# Substitutions in a minibinder against lactoylglutathione lyase

The target is a bacterial lactoylglutathione lyase, an enzyme of methylglyoxal detoxification. Its binding site spans helices, strands and adjoining loops, mixing charged side chains with nonpolar patches. The binder has 90 residues and two helices.

Target sequence: MMTMTAPLEVGLAVRDMTRMRAFYEGALGLSFVSEIYVGSAKAARAALSPDGYTVVRLQSQKGERIKLLQPDRLPAAGDAPGQGFILERAGASYLTFIVDDLKALVGDLIRHGAELLTGSEPVEVRPGVWLAFLSDPEGHIVEIVQYDDVSVYRADLA

Starting binder: DDEDEELLEELKEEYKELQKELSVFLKEIIALMRILSKLKYDKDSEEYKKVERKLKEVKKQEEKVQKEYRKVMKKIAKLEDEEEEEEKRK

Predicted complex (target, then binder):
């Protein structure tokens, strides 16, 4: 039986570290933890990049960490937000932030370069559960969720 | 050896100083982007244009420091990789 010794982390490939840090730290409120460079030999053995990469670790208010990874060989630009649906291909994934004020946060995200993928109004998918999906400035999908009472969903956090 | 350990320590101190400088630039970039966002309906105004120009200037300054920071990070990574290879030979 495997035991996790730290919370799950998520890695995002990025092209413009400064812009993406401004988005995740400035709009989403993540805190900077560290910035490290990994050389090409280790990056290639890890299947991350043929060249080295820079990784910035950011931490949420609840302790989850996001890794922004900028390879020296920049990734291709992400898919533009548009007419397609998020769940059209296997392998699609997104980040969900569960927050106390969805509309305020969505407004801040758009002001920092996100594009709204959901229509102009949040979607109530179940009574008291609201969501919106956005594309961050480089095409990563972000979901913002608001529960009228999150303790009904996450009683384990009370 | 001792010379490599001293160089690594010196590089790590330089890394920390550059990181502090970049943190200041990042905070300024975030503040300027927020001002531009609040002015988005008045993009022809002199205030919008002045803030946009300042943001471009700050980004250019930050890029210069970023280049030095990356050089230092790469030197640190190289020395640490060399230490690992030497330990494996023992």
């Amino acid at each position: 039986m495997m035991t996790m010794t730290a919370p799950l982390e998520v890695g995002l490939a990025v092209r413009d570290m400064t812009r993406m840090r401004a988005f995740y730290e400035g709009a989403l409120g993540l805190s900077f933890v560290s910035e490290i460079y990994v050389g090409s030999a280790k990056a290639a053995r890890a299947a991350l990049s043929p060249d080295g990469y820079t990784v910035v670790r950011l931490q949420s208010q609840k302790g989850e960490r996001i890794k922004l990874l900028q390879p020296d060989r920049l990734p291709a630009a992400g898919d533009a937000p548009g007419q397609g649906f998020i769940l059209e291909r296997a392998g699609a994934s997104y980040l969900t932030f569960i927050v106390d004020d969805l509309k305020a946060l969505v407004g801040d995200l758009i002001r920092h370069g996100a594009e709204l993928l959901t229509g102009s109004e949040p979607v109530e998918v179940r009574p008291g559960v609201w969501l919106a999906f956005l594309s961050d400035p480089e095409g990563h999908i972000v979901e913002i969720v608001q529960y009228d009472d999150v303790s009904v969903y996450r009683a384990d956090l009370a | 050896d001792d010379e490599d350990e001293e160089l690594l320590e010196e590089l790590k101190e330089e890394y920390k100083e550059l990181q502090k400088e970049l943190s200041v630039f990042l905070k300024e970039i975030i503040a300027l982007m927020r001002i531009l966002s609040k002015l988005k309906y008045d993009k022809d105004s002199e205030e919008y244009k002045k803030v946009e120009r300042k943001l471009k200037e700050v980004k250019k300054q930050e890029e210069k420091v970023q280049k030095e920071y990356r050089k230092v990070m790469k030197k640190i990574a190289k020395l640490e990789d060399e230490e690992e290879e030497e330990e494996k030979r023992k």

All structures and binding effects here are computed predictions, not measurements. Each design is compared with the parent, the best binder so far, and every substitution is in the binder.

## Design 1: glutamine in place of Leu26 and Glu62

Problem: In the first helix, Leu26 packs against target Arg21 and Ala22. In the second, Glu62 packs against and hydrogen-bonds to target Thr18. What happens with glutamine at both positions?

Solution: The pair is predicted to weaken binding greatly, and no reliable pose emerges. Losing a nonpolar contact, a charged hydrogen-bond acceptor or both could explain it.

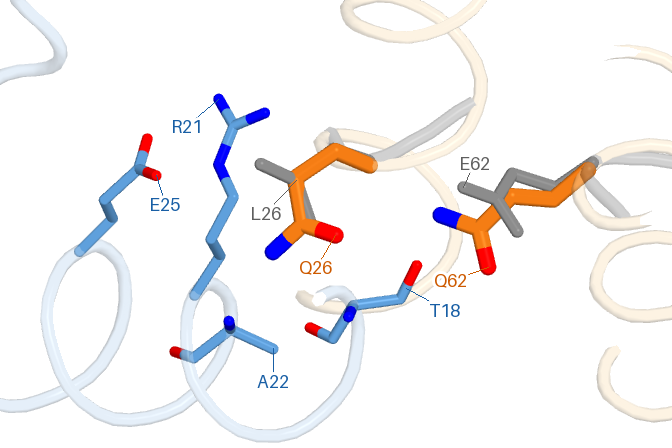
Glutamines 26 and 62, overlaid on the parent's pose near target Thr18, Arg21 and Ala22, with old side chains gray, new ones orange and target residues blue. Throughout, dashed lines are the polar contacts of just the one model drawn; some don't hold up in repeat predictions, and the text doesn't count them.

## Design 2: lysine in place of Arg34 and Tyr69

Problem: Arg34 hydrogen-bonds to the backbone of target Gly26, while Tyr69 packs against and hydrogen-bonds to target Glu35. How do two lysines compare?

Solution: Together they are predicted to strengthen binding, giving a new parent. Lys34 rests against target His112, Lys69 forms a salt bridge with Glu35, and binder Tyr15 gains a hydrogen bond to that glutamate. Charge pairing plausibly helps, though neither substitution is tested alone.

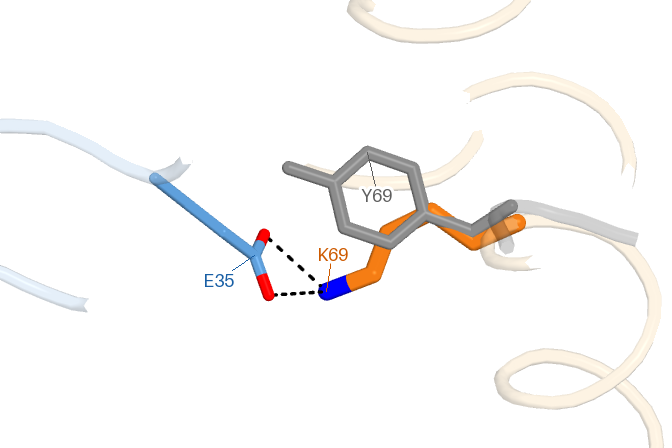
Lysine in place of Tyr69, with target Glu35.

## Design 3: glutamate in place of Met33

Problem: Met33, in the first helix, only grazes target Arg111 and His112. What does glutamate do here?

Solution: It is predicted to weaken binding, so the parent stays. Glu33 finds no lasting partner, and binder Leu26 loses its packing against target Arg21. A charge may be poorly accommodated where methionine offers a nonpolar surface.

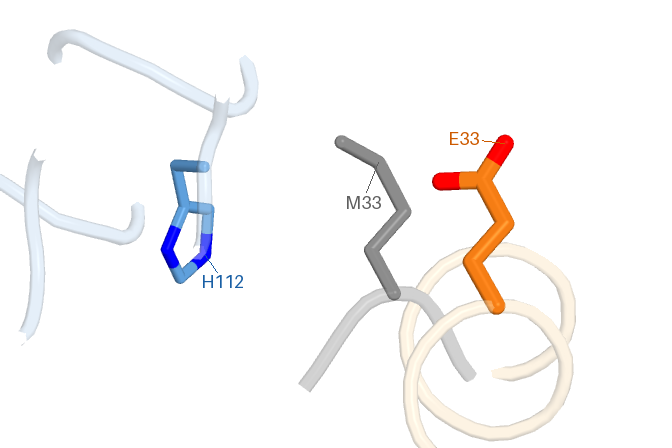
Glutamate in place of Met33, with target His112.

## Design 4: arginine in place of Met73

Problem: Met73, in the second helix, lies against target strand residues Glu35, Ile36 and Tyr37. How does arginine fare?

Solution: Arginine is predicted to weaken binding sharply, leaving no dependable pose. Despite the nearby glutamate, this patch probably prefers methionine's flexible, uncharged chain.

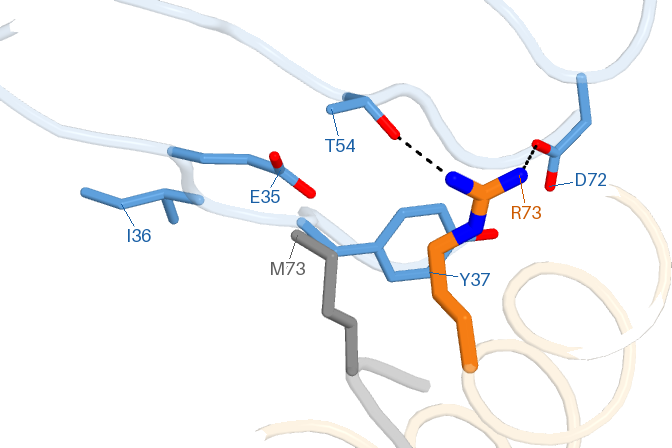
Arginine in place of Met73, near target Glu35, Ile36 and Tyr37.

## Design 5: phenylalanine in place of Lys59

Problem: Lys59, in the second helix, has no steady partner on the target. What follows from putting phenylalanine there?

Solution: This substitution is predicted to strengthen binding and is carried forward. Phe59 packs against target Thr18, probably extending the interface by covering exposed helix surface.

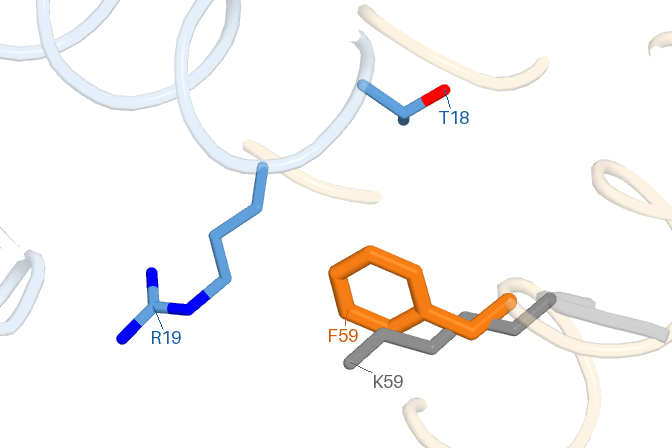
Phenylalanine in place of Lys59, with target Thr18 and Arg19.

## Design 6: leucine in place of Gln19, arginine in place of Lys54

Problem: Gln19 brushes target Phe32 and Glu35, and Lys54 makes no regular contact. What do leucine and arginine, respectively, bring?

Solution: The combination is predicted to weaken binding and is dropped. Leu19 only skims Glu35, and Arg54 stays unengaged. Binder Tyr15 shifts its hydrogen bond to Glu35's backbone, but these small changes offer no clear explanation.

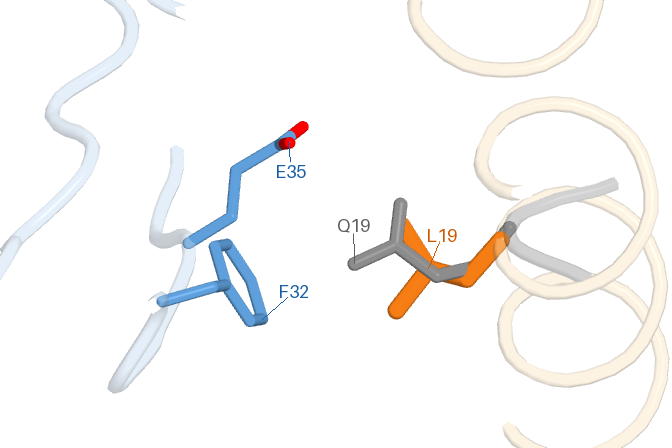
Leucine in place of Gln19, with target Phe32 and Glu35.

## Design 7: proline in place of Lys69

Problem: Lys69 reaches from the second helix to form a salt bridge with target Glu35. What is the effect of proline?

Solution: Proline is predicted to weaken binding severely. Position 69 loses contact, and binder Gln66 loses a hydrogen bond to target Thr18. Proline carries no charge and cannot donate a backbone hydrogen bond, so it probably also distorts the helix.

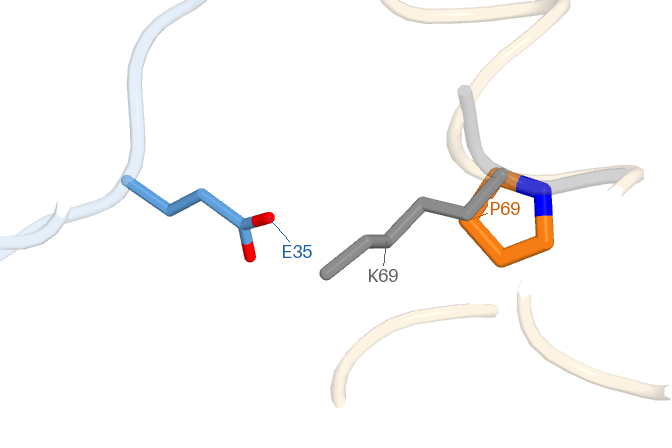
Proline in place of Lys69, with target Glu35.

## Design 8: asparagine in place of Ser37, tyrosine in place of Met73

Problem: Ser37, in the first helix, touches target Arg111, and Met73 covers target Glu35, Ile36 and Tyr37. How does the binder respond to asparagine at 37 and tyrosine at 73?

Solution: These changes are predicted to weaken binding greatly, with no trustworthy pose. This design cannot separate their effects.

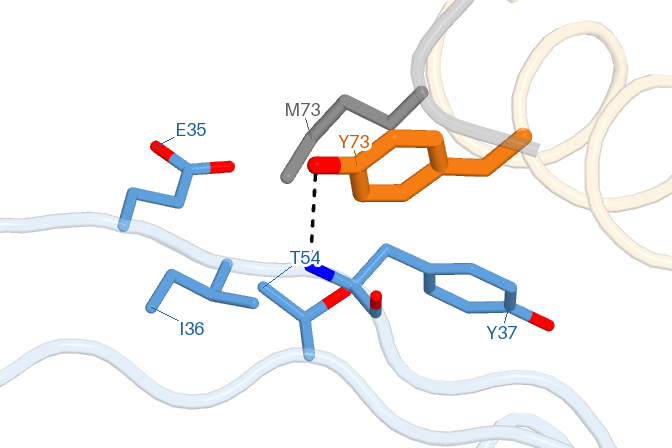
Tyrosine in place of Met73, near target Glu35, Ile36 and Tyr37.

## Design 9: methionine in place of Arg70, glycine in place of Ala77

Problem: In the second helix, Arg70 lightly touches target Gln70 and Asp72, while Ala77 grazes target Tyr37. What do methionine at 70 and glycine at 77 do?

Solution: They are predicted to weaken binding substantially. Met70 packs against Tyr37, but Gly77 makes no lasting contact. Removing a positive charge near Asp72 may hurt, as may glycine's tendency to loosen helices.

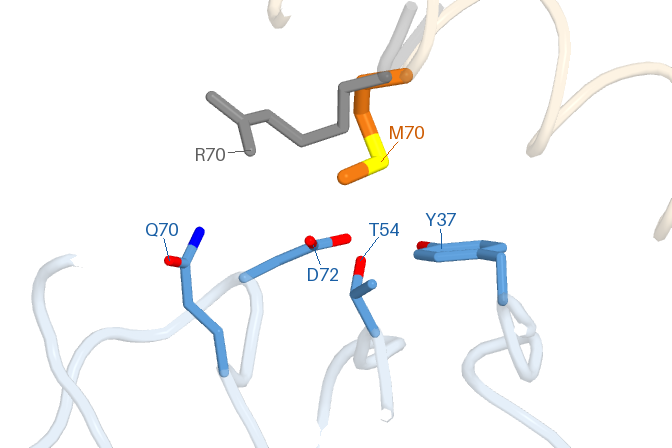
Methionine in place of Arg70, with target Tyr37, Gln70 and Asp72.

## Design 10: tyrosine in place of Met73

Problem: Met73 sits against target Glu35, Ile36 and Tyr37. What does tyrosine do by itself?

Solution: Alone, it is predicted to weaken binding greatly, with no credible pose. It could therefore account for design 8's result, perhaps because a rigid ring fits this strand poorly.

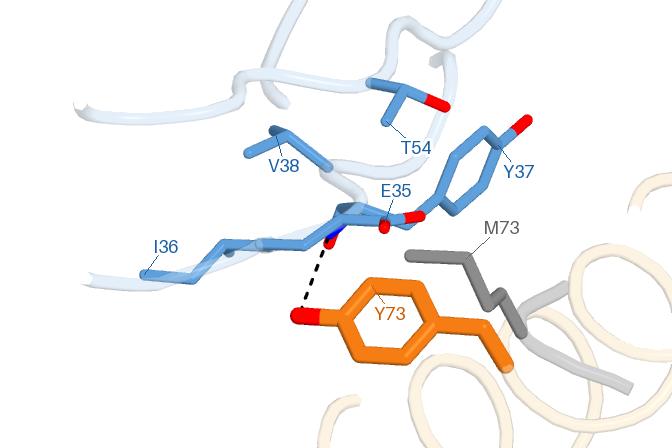
Tyrosine in place of Met73, with target Glu35, Ile36, Tyr37 and Val38.

## Design 11: alanine in place of Glu13, glycine in place of Leu22, arginine in place of Lys74

Problem: Glu13 and Leu22, in the first helix, have no steady target contacts. Lys74 packs against target Tyr37 and pairs with target Asp72. How do alanine, glycine and arginine, respectively, perform?

Solution: The trio is predicted to strengthen binding and becomes the parent. Arg74 keeps both contacts, while Ala13 and Gly22 remain unengaged. Binder Met33 now packs against target Ala22 and Gly26, and binder Ile30 trades Ala22 for target Glu25. The first helix may sit more favorably, but no single substitution can be credited.

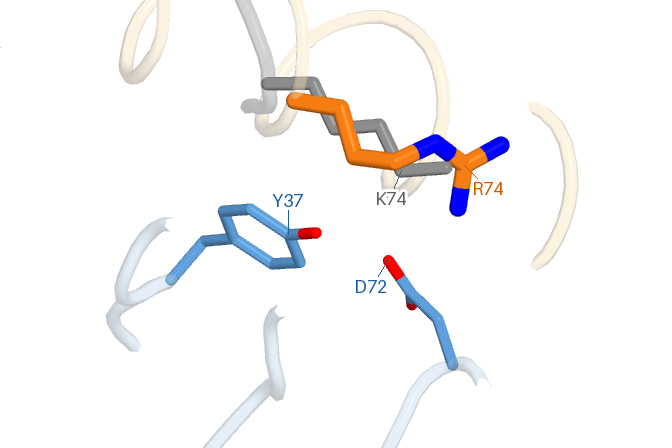
Arginine in place of Lys74, with target Tyr37 and Asp72.

## Design 12: tyrosine in place of Met73

Problem: In this parent, Met73 still covers target Glu35, Ile36 and Tyr37. How does tyrosine fare now?

Solution: Again it is predicted to weaken binding sharply. Tyr73 hydrogen-bonds to Glu35's backbone and packs against Ile36 and Tyr37, but binder Met33, Glu63 and Gln66 each lose a contact. Accommodating the ring seems to disturb the wider interface.

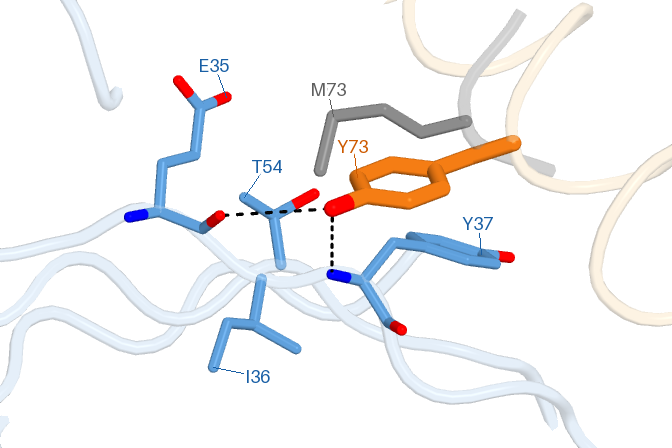
Tyrosine in place of Met73, beside target Glu35, Ile36 and Tyr37.

## Design 13: valine in place of Gln19, arginine in place of Ser37, histidine in place of Glu63

Problem: Gln19 skims target Phe32, Ser37 hydrogen-bonds to target Asp108, and Glu63 touches target Thr18 near the like-charged target Asp16. What do valine, arginine and histidine, respectively, change?

Solution: The set is predicted to weaken binding greatly. Val19 loses contact, Arg37 merely packs against Asp108, and His63 hydrogen-bonds to Asp16. Binder Tyr15 and Gln66 lose hydrogen bonds to target Glu35, which may outweigh the relieved repulsion.

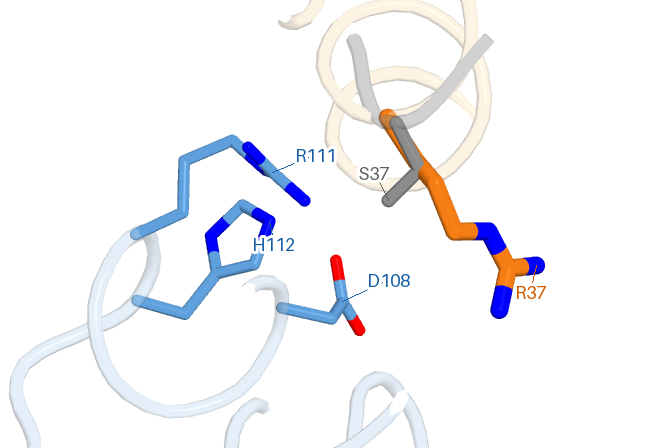
Arginine in place of Ser37, with target Asp108, Arg111 and His112.

## Design 14: leucine in place of Glu83

Problem: Glu83, late in the second helix, has no steady target contact. What does leucine do there?

Solution: Leucine is predicted to weaken binding, and the parent stands. Leu83 is equally unengaged, while binder Met33 and Phe59 lose packing against target Ala22. Local contacts do not explain this distant effect.

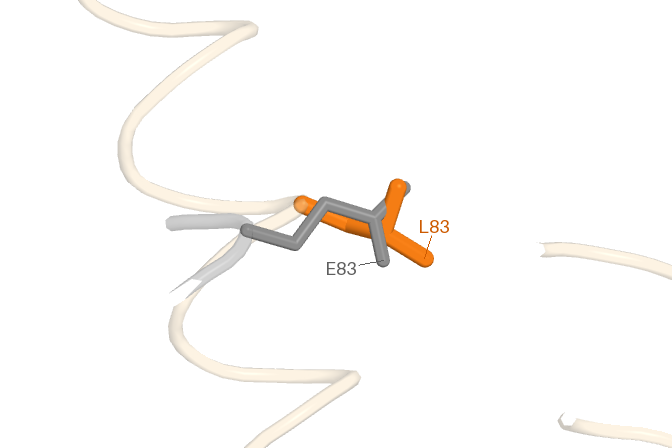
Leucine in place of Glu83, with no target residue close enough to draw.

## Design 15: serine in place of Asp1, asparagine in place of Ser37

Problem: Asp1, at the binder's tip, has no regular partner, and Ser37 hydrogen-bonds to target Asp108. What happens with serine at 1 and asparagine at 37?

Solution: The pair is predicted to strengthen binding and is carried forward. Ser1 remains unengaged, while Asn37 packs against Asp108 and hydrogen-bonds to target Arg111 and His112. An amide can both donate and accept hydrogen bonds, which plausibly suits this polar patch, although Ser1 may also contribute.

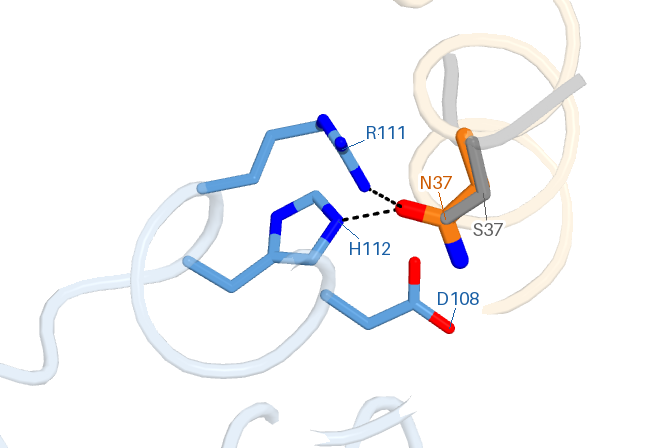
Asparagine in place of Ser37, with target Asp108, Arg111 and His112.

## Design 16: aspartate in place of Glu62, tyrosine in place of Met73, leucine in place of Glu83

Problem: Glu62 touches target Thr18, Met73 covers target Glu35, Ile36 and Tyr37, and Glu83 has no partner. How do aspartate, tyrosine and leucine, respectively, combine?

Solution: Together they are predicted to weaken binding severely. Asp62 adds a hydrogen bond to Thr18, but Tyr73 touches only Tyr37, and Leu83 remains unengaged. Both tyrosine and leucine are unfavorable alone, so aspartate's effect is unresolved.

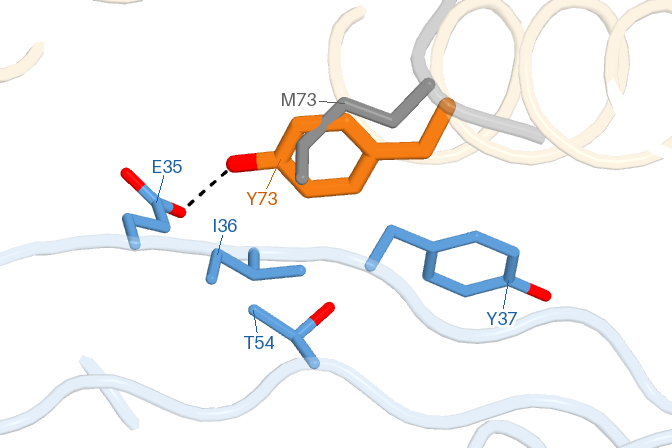
Tyrosine in place of Met73, with target Glu35, Ile36, Tyr37 and Thr54.

## Design 17: leucine in place of Arg70, tyrosine in place of Met73

Problem: Arg70 now hydrogen-bonds to target Gln70 and forms a salt bridge with target Asp72. Met73 lies against target Glu35, Ile36 and Tyr37. What do leucine at 70 and tyrosine at 73 produce?

Solution: This design is predicted to weaken binding greatly and yields no reliable pose. Leucine cannot make arginine's polar contacts, but tyrosine alone might explain the loss.

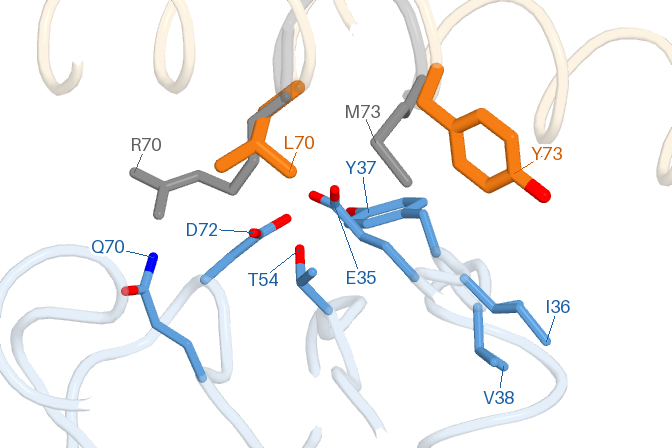
Leucine in place of Arg70 and tyrosine in place of Met73, near target Tyr37, Gln70 and Asp72.

## The resulting binder

Design 15 is the best overall, with a confidently modelled interface and much stronger predicted binding than the start. It carries Ser1, Ala13, Gly22, Lys34, Asn37, Phe59, Lys69 and Arg74.

Final sequence: SDEDEELLEELKAEYKELQKEGSVFLKEIIALMKILNKLKYDKDSEEYKKVERKLKEVFKQEEKVQKEKRKVMRKIAKLEDEEEEEEKRK

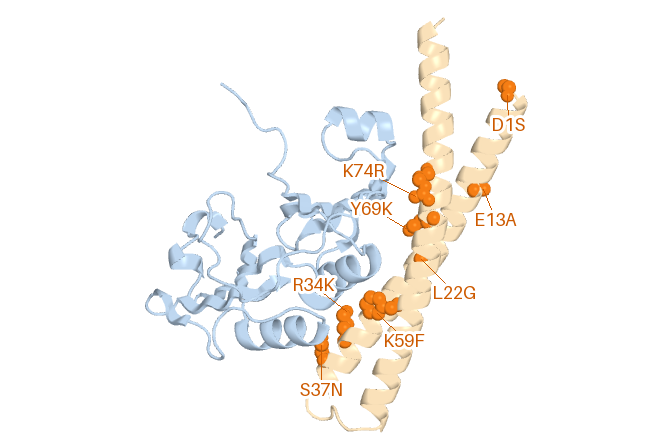
The final complex, with the target pale blue, the binder pale orange and substituted side chains as orange spheres.

## What this target wants

Along the target's strand, the predictions favor flexible, nonpolar methionine at binder position 73, flanked by positive charges: Lys69 for target Glu35, and Arg70 and Arg74 for target Asp72. Binder Tyr15 also hydrogen-bonds to Glu35, while binder Asp81 and Glu84 pair with target Lys42, though these three are never varied.

Against the target helix running from Thr18 to Ala27, the predictions favor nonpolar side chains at binder positions 26, 30, 33 and 59, with direct evidence for Met33 and Phe59. Near target Asp108, Arg111 and His112, a compact amide at binder position 37 appears suitable.

The predictions argue against arginine or tyrosine at 73, proline at 69, glutamate at 33 and leucine at 83. Designs that remove Arg70 or Gln19 also fare worse, though always alongside other substitutions.